Fitting a minibinder to a bacterial START domain

A phenylalanine sits on a helix of this target, with a second one a turn away, hydrophobic loops nearby and a lysine and an arginine offering positive charge. The target is a START domain-containing protein from a Verrucomicrobiota bacterium, possibly just one domain of it. The binder is a helical miniprotein of 82 residues.

Target sequence: MRKGTTAVSIACVFSGLATLAGSSRGSLDNSDWVQLSKNDSLAIFARARPGCPIKELRAVGAIDAPNWVVKNVIDGVEDYPSFMPYTTKTKIIERKLNQVISYLRLDPPLVGARDVTVSVSCEAQKHEDGTTSYRVHWEPVNSLGPSPSPGVTRITLDQGSWILEPTDGGKKTIATYTILTDGGGGLPAFVINFANRQGVENLFSAIRKQIGVTKYSLNRPAD

Starting binder: QDLKEELDEKLDDMLDKFLAEHPGFDEEDFEILEKLMLEFMKKFAEKHGFSEEEYEEMKEELKRFMRIVYAIFFPEDFEKDR

This is the structural model for those sequences.
């Protein structure tokens, strides 16, 4: 019971980016990424957005599982309370063919509870060589979720994406994660930017552990 | 332009530079960083003519936010209520 606890960011797990294949929808901002860190397992970049004190983050790292397994972990929103730190409640509000509306609540220590409702869209792209890439992106849609609760900070900026590309003959994944999120609650930007940076590292660590759980390797994702 | 926004930008820059210079950030590094930020805040308050009451409020707010930073870096120590 008094076990150590994994470090946790107040940053939300989900938030959105269009695909790399959508280069015509890209902006000149894609060239403005500044590398913050790089080691053998993860490279983290940041980009300032005009008029926004919160930095957009991008992380690129390998994950030792087929990308469809990684996709299953990311899709397992109802499992998040068991492995995503400080995520205490999730609820699927609506499922559509290519879209899921999900409510998430996080209860990090010292900073109080936060919540958000997001629209999560996913796509699979088959390539000529028979491999498949997956794209997941989300944006906030609090109007489709529960009303704000007293004492719970409503997150209004939470957008990002995953791009999951196969590598090593489909045995491994190159994952690109992009996030722009503000945990809110009157925290100064330097705390939020710092929390988001640590949150990206913690997210990759959590997923790298979770891919070992057998349930995610049983069936390829629908789509 | 709000003085709060200027202060936040400066603190963010200080944090980024400090982390780049101190790989393997530990509790001793945290103590040094907090001290540097408090010293910067004192100079910032003097430069902009803040009252002693305003400065004390700024100092307590920074300490509160640094406790949050501490919890992010050292969650095992924080969650093991001692």
């Amino acid at each position: 019971m008094r076990k150590g606890t994994t470090a946790v960011s107040i940053a939300c797990v989900f938030s959105g980016l269009a695909t790399l294949a959508g280069s015509s929808r890209g902006s000149l901002d894609n060239s403005d990424w500044v590398q913050l860190s790089k080691n053998d397992s993860l490279a983290i970049f940041a980009r300032a957005r005009p008029g926004c004190p919160i930095k957009e983050l991008r992380a690129v790292g390998a994950i030792d599982a087929p990308n469809w397994v990684v996709k299953n972990v990311i899709d397992g929103v109802e499992d998040y309370p068991s492995f995503m730190p400080y995520t205490t409640k999730t609820k699927i509000i609506e499922r559509k063919l290519n879209q899921v509306i999900s409510y998430l609540r996080l209860d990090p220590p010292l900073v109080g509870a936060r919540d958000v409702t997001v629209s999560v869209s996913c796509e699979a792209q088959k390539h000529e060589d028979g491999t498949t890439s997956y794209r997941v992106h989300w944006e906030p849609v609090n109007s489709l979720g529960p009303s704000p609760s007293p004492g719970v900070t409503r997150i209004t900026l939470d957008q990002g994406s995953w791009i999951l590309e196969p590598t090593d003959g489909g045995k491994k994944t190159i994952a690109t994660y992009t996030i722009l999120t503000d945990g809110g609650g009157g925290l100064p930007a330097f705390v939020i930017n710092f929390a988001n940076r640590q949150g990206v590292e913690n997210l990759f660590s959590a997923i790298r552990k979770q891919i070992g759980v057998t349930k995610y390797s049983l069936n390829r994702p629908a789509d | 332009q709000d003085l709060k926004e200027e202060l936040d930008e400066k603190l963010d820059d200080m944090l980024d530079k400090f982390l780049a210079e101190h790989p393997g950030f530990d509790e001793e590094d945290f103590e040094i960083l907090e001290k540097l930020m408090l010293e910067f805040m004192k100079k910032f308050a003097e430069k902009h003519g803040f009252s002693e009451e305003e400065y004390e409020e700024m100092k307590e707010e920074l300490k509160r936010f640094m406790r949050i930073v501490y919890a992010i870096f050292f969650p095992e120590d924080f969650e093991k209520d001692r």

All structures and outcomes here are a model's predictions, plausible but untested by experiment. Each mutant carries one edit and is compared with the reference, the best design up to that point.

1. Q: What does glutamine in place of Leu19 do? This leucine, on the binder's first helix, rests against target Phe194. A: Predicted binding is about unchanged, and the edit is not kept. The binder shifts, and Gln19 touches Phe194 and Arg197 while hydrogen bonding to the Phe194 backbone. That bond may offset the loss of a greasy side chain.

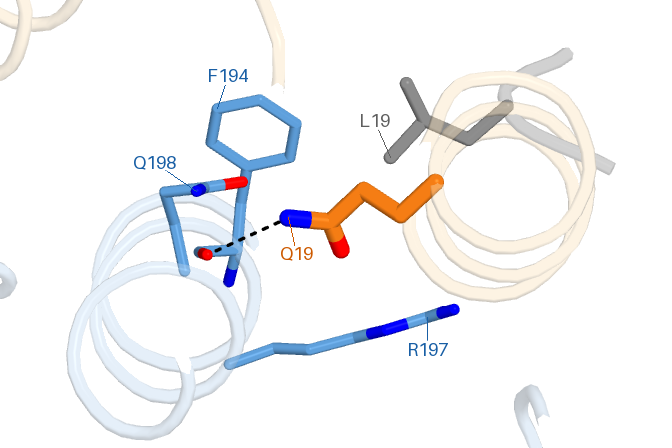
Glutamine in place of Leu19 near target Phe194, Arg197 and Gln198, with the old side chain gray, the new one orange and target residues blue. In every panel, a dashed line is a polar contact in that particular model; a bond that most other predictions lack is treated as absent in the text.

2. Q: Phe65, on the binder's third helix, lies against target Leu187, Pro188 and Val191. What about arginine in place of Phe65? A: The mutant is expected to be a weaker binder and is dropped. The model cannot place it on the target with confidence, perhaps because a charge is poorly suited to this nonpolar patch.

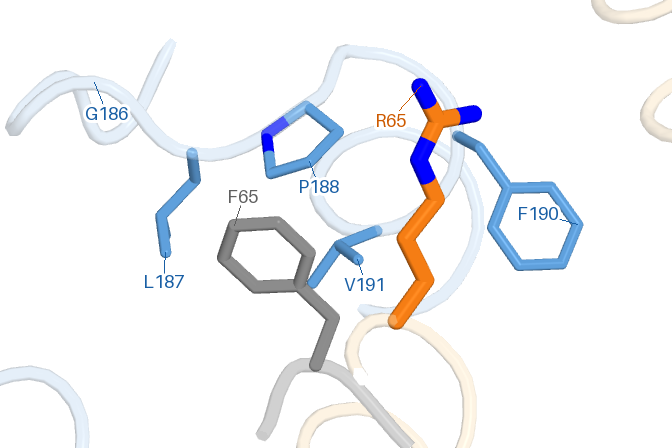
Arginine in place of Phe65, with target Gly186, Leu187, Pro188, Phe190 and Val191.

3. Q: Lys4 sits in the binder's opening loop and makes no lasting target contact. How does proline in place of Lys4 fare? A: Predicted affinity rises sharply, and this mutant becomes the reference. Pro4 has no lasting contact either, but binder Leu3 now reaches target Pro188, and binder Asp8 meets Ala189 and hydrogen bonds to its backbone. Proline restricts the chain, so it may hold these neighbors in a useful position.

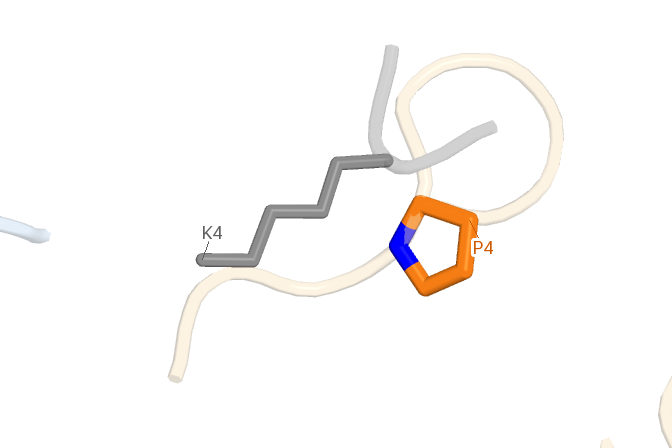
Proline in place of Lys4, with no target residue near enough to draw.

4. Q: What follows from phenylalanine in place of Leu11, a first-helix residue touching target Phe190? A: The edit is predicted to stabilize the complex and joins the reference. Phe11 keeps the same partner, while binder Leu62 loses touch with it. A broad aromatic ring may cover Phe190 better than leucine does.

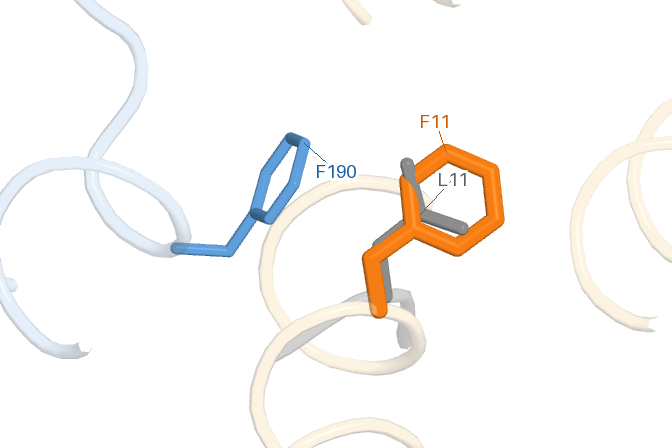
Phenylalanine in place of Leu11, beside target Phe190.

5. Q: Binder Phe65 now touches target Leu187, Pro188, Phe190 and Val191. What happens with glutamate in place of Phe65? A: Predicted binding is reduced, so phenylalanine stays. Glu65 retains the other partners but loses Leu187. With both charges disfavored here, the likely reason is the cost of stripping water from a charged group among nonpolar residues.

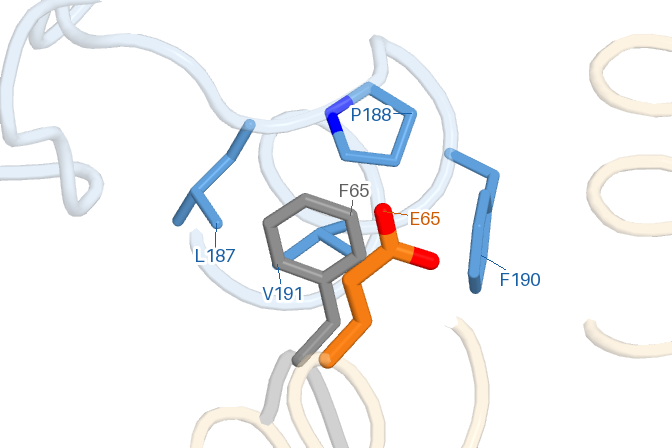
Glutamate in place of Phe65, with target Leu187, Pro188, Phe190 and Val191.

6. Q: And lysine in place of Val69, which presses on target Phe194 from the third helix? A: By the model, this mutant is far less likely to bind, and it is discarded. No reliable bound arrangement emerges. A long, charged side chain probably cannot be accommodated where the compact valine fits.

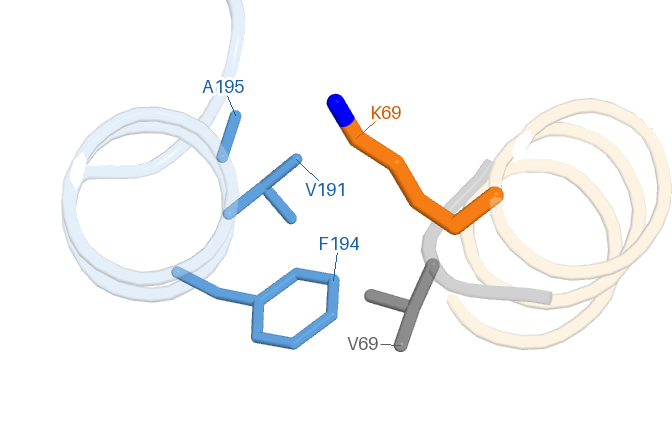
Lysine in place of Val69, laid onto the reference's pose, with target Val191, Phe194 and Ala195.

7. Q: Leu3, in the binder's opening loop, contacts target Pro188 and Phe190. What is the effect of alanine in place of Leu3? A: Predicted affinity falls, and leucine is retained. Ala3 makes no steady contact, and binder Asp8 also loses Pro188. A methyl group seems too short to reach this surface.

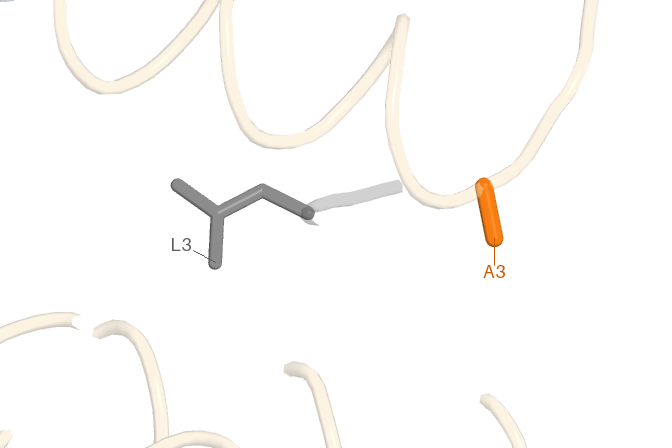
Alanine in place of Leu3, with the old binder laid onto the new pose and no target residue near enough to draw.

8. Q: How about leucine in place of Met66, a third-helix residue that only grazes target Phe190? A: Predicted binding holds about level, and the reference stands. Leu66 is just as marginal a contact, though binder Ala71 loses target Pro109. Exchanging similar hydrophobic residues at the fringe apparently matters little.

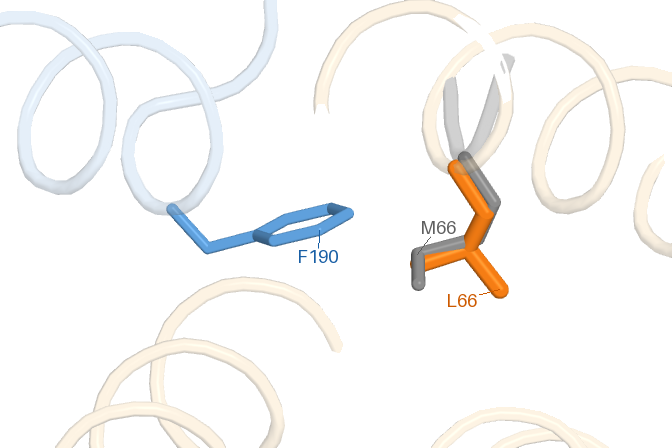
Leucine in place of Met66, near target Phe190.

9. Q: From the third helix, binder Ile68 leans on Leu110 and Val111 in a target loop. What does methionine in place of Ile68 bring? A: The edit is predicted to destabilize the complex and is left behind. Met68 keeps Val111 but trades Leu110 for Leu187. A flexible, unbranched chain may fit this loop less snugly.

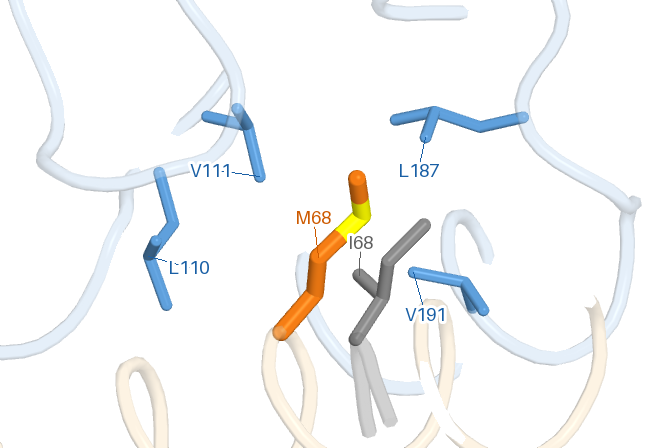
Methionine in place of Ile68, with target Leu110, Val111, Leu187 and Val191.

10. Q: Asp16, on the first helix, forms salt bridges with target Lys55 and Arg197. What comes of asparagine in place of Asp16? A: Predicted affinity hardly moves, and aspartate stays. Asn16 hydrogen bonds to Arg197 and touches target Leu36, which may make up for the lost charge pairing.

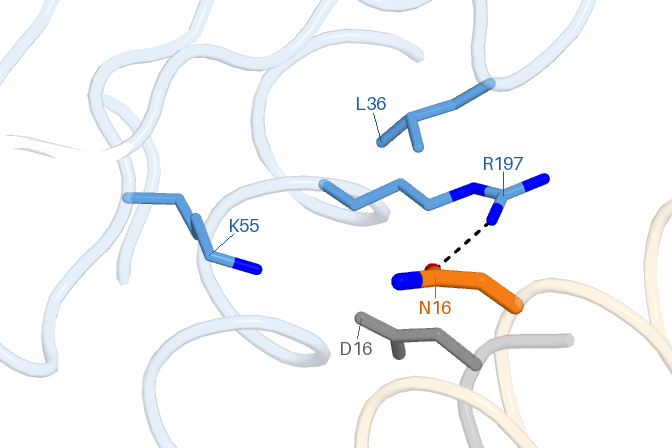
Asparagine in place of Asp16, with target Leu36, Lys55 and Arg197.

11. Q: What about arginine in place of Phe73, which meets target Phe194 and Gln198 from the third helix? A: This mutant is expected to be a stronger binder and becomes the reference. Arg73 keeps only Phe194, and binder Leu3 loses Pro188 and Phe190, so the contacts do not explain the gain. Arginine might lie against the ring while leaving its charge in water.

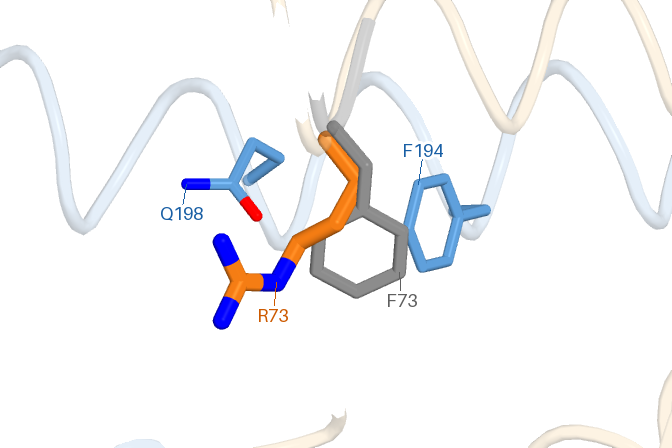
Arginine in place of Phe73, with target Phe194 and Gln198.

12. Q: Binder Ile68 still rests on target Leu110 and Val111. How does valine in place of Ile68 compare? A: Predicted binding is essentially unchanged, so the edit is not adopted. Val68 keeps both partners, and it and binder Val69 now touch target Val191. Valine shares isoleucine's branching near the backbone, which may be what methionine lacks.

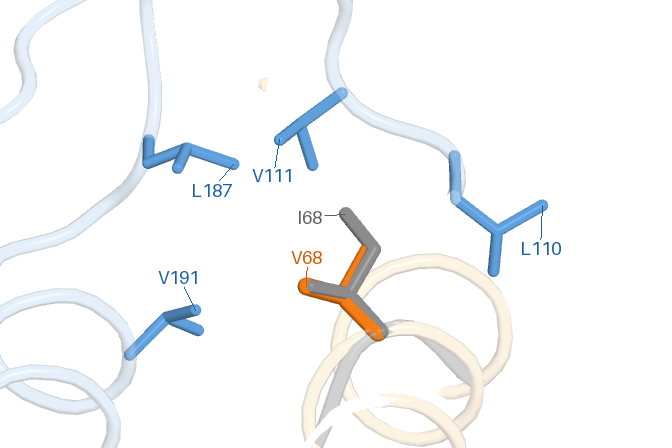
Valine in place of Ile68, with target Leu110, Val111, Leu187 and Val191.

13. Q: On the first helix, Asp12 forms a salt bridge with target Lys55, hydrogen bonds to Asn193 and touches Phe190. What does phenylalanine in place of Asp12 do? A: The model finds binding less likely, and the reference is kept. Phe12 touches all those residues plus Leu36, but the polar bonds vanish, as does binder Asp16's salt bridge to Lys55. Extra packing apparently cannot replace them.

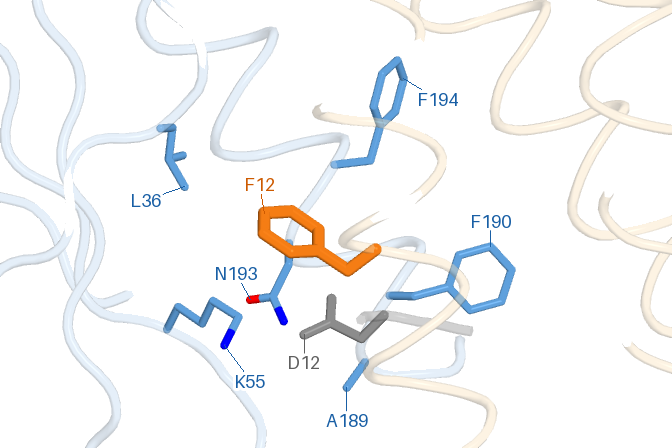
Phenylalanine in place of Asp12, with target Leu36, Lys55, Ala189, Phe190, Asn193 and Phe194.

14. Q: What happens with glutamate in place of Arg67, a third-helix residue lying against target Leu110? A: There is little change in predicted binding, and arginine remains. Glu67 only brushes Leu110, suggesting that neither this contact nor the sign of the charge matters much.

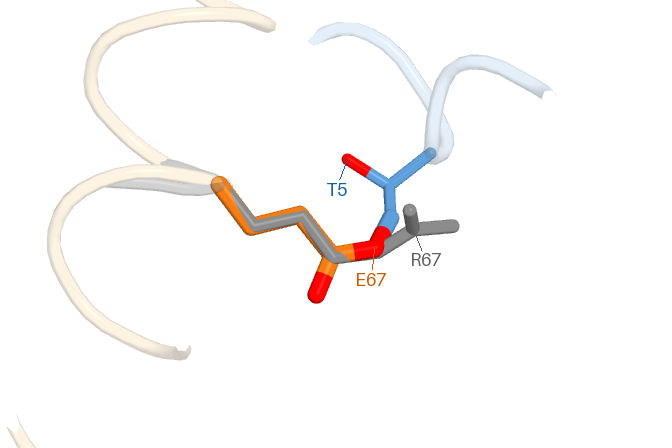
Glutamate in place of Arg67, with the old binder laid onto the new pose and target Thr5 drawn.

15. Q: Leu15 sits against target Phe194 from the first helix. What is the result of histidine in place of Leu15? A: Predicted affinity drops, and the edit is rejected. His15 touches Phe190 instead of Phe194. Its polar ring is probably a poorer match than leucine for this hydrophobic spot.

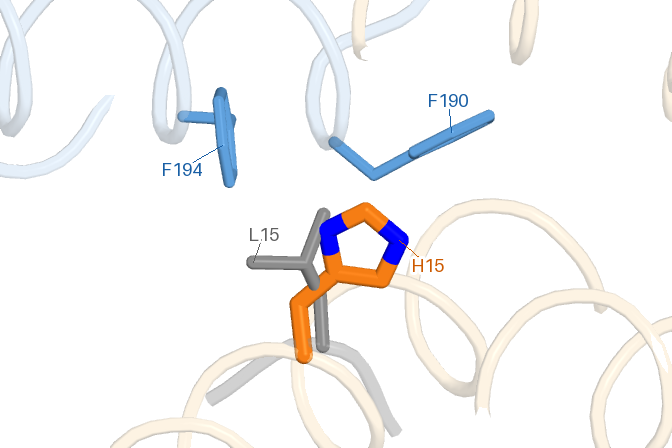
Histidine in place of Leu15, with target Phe190 and Phe194.

The best design overall is mutant 11, which combines proline in place of Lys4, phenylalanine in place of Leu11 and arginine in place of Phe73. It is expected to be a much stronger binder than the starting design, and the model is confident of its interface.

Final binder: QDLPEELDEKFDDMLDKFLAEHPGFDEEDFEILEKLMLEFMKKFAEKHGFSEEEYEEMKEELKRFMRIVYAIRFPEDFEKDR

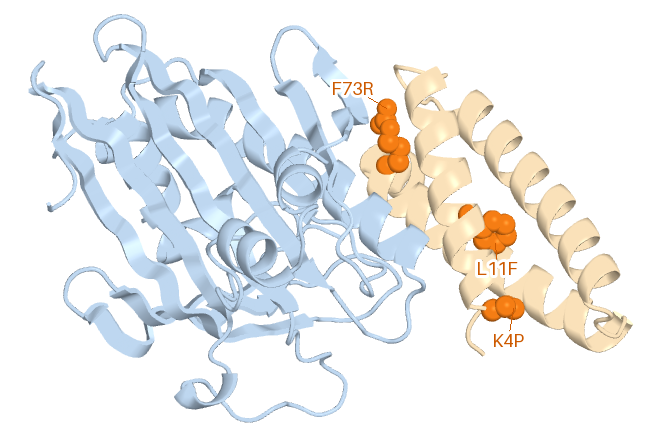
The final complex, with the target pale blue, the binder pale orange and side chains that differ from the start as orange spheres.

What does this target want? The predictions favor a hydrophobic cover over its Phe190 and Phe194, supplied mainly by the binder's first and third helices. That means an aromatic ring at binder position 11, leucine at 15, phenylalanine at 65 and a compact nonpolar residue at 69. Isoleucine or valine at 68 suits the target's Leu110 and Val111, while binder Ile72, never varied, adds packing on Phe194, Ala195 and Gln198.

Around that core, the predictions favor aspartate at binder position 12 for target Lys55 and Asn193, arginine at 73, and proline at 4, which seems to help binder Asp8 reach the target backbone. Positions 16, 19, 66 and 67 tolerate the alternatives tried. The model argues against charges at 65, lysine at 69, histidine at 15, methionine at 68, alanine at 3, and giving up the polar bonds at 12 for bulk.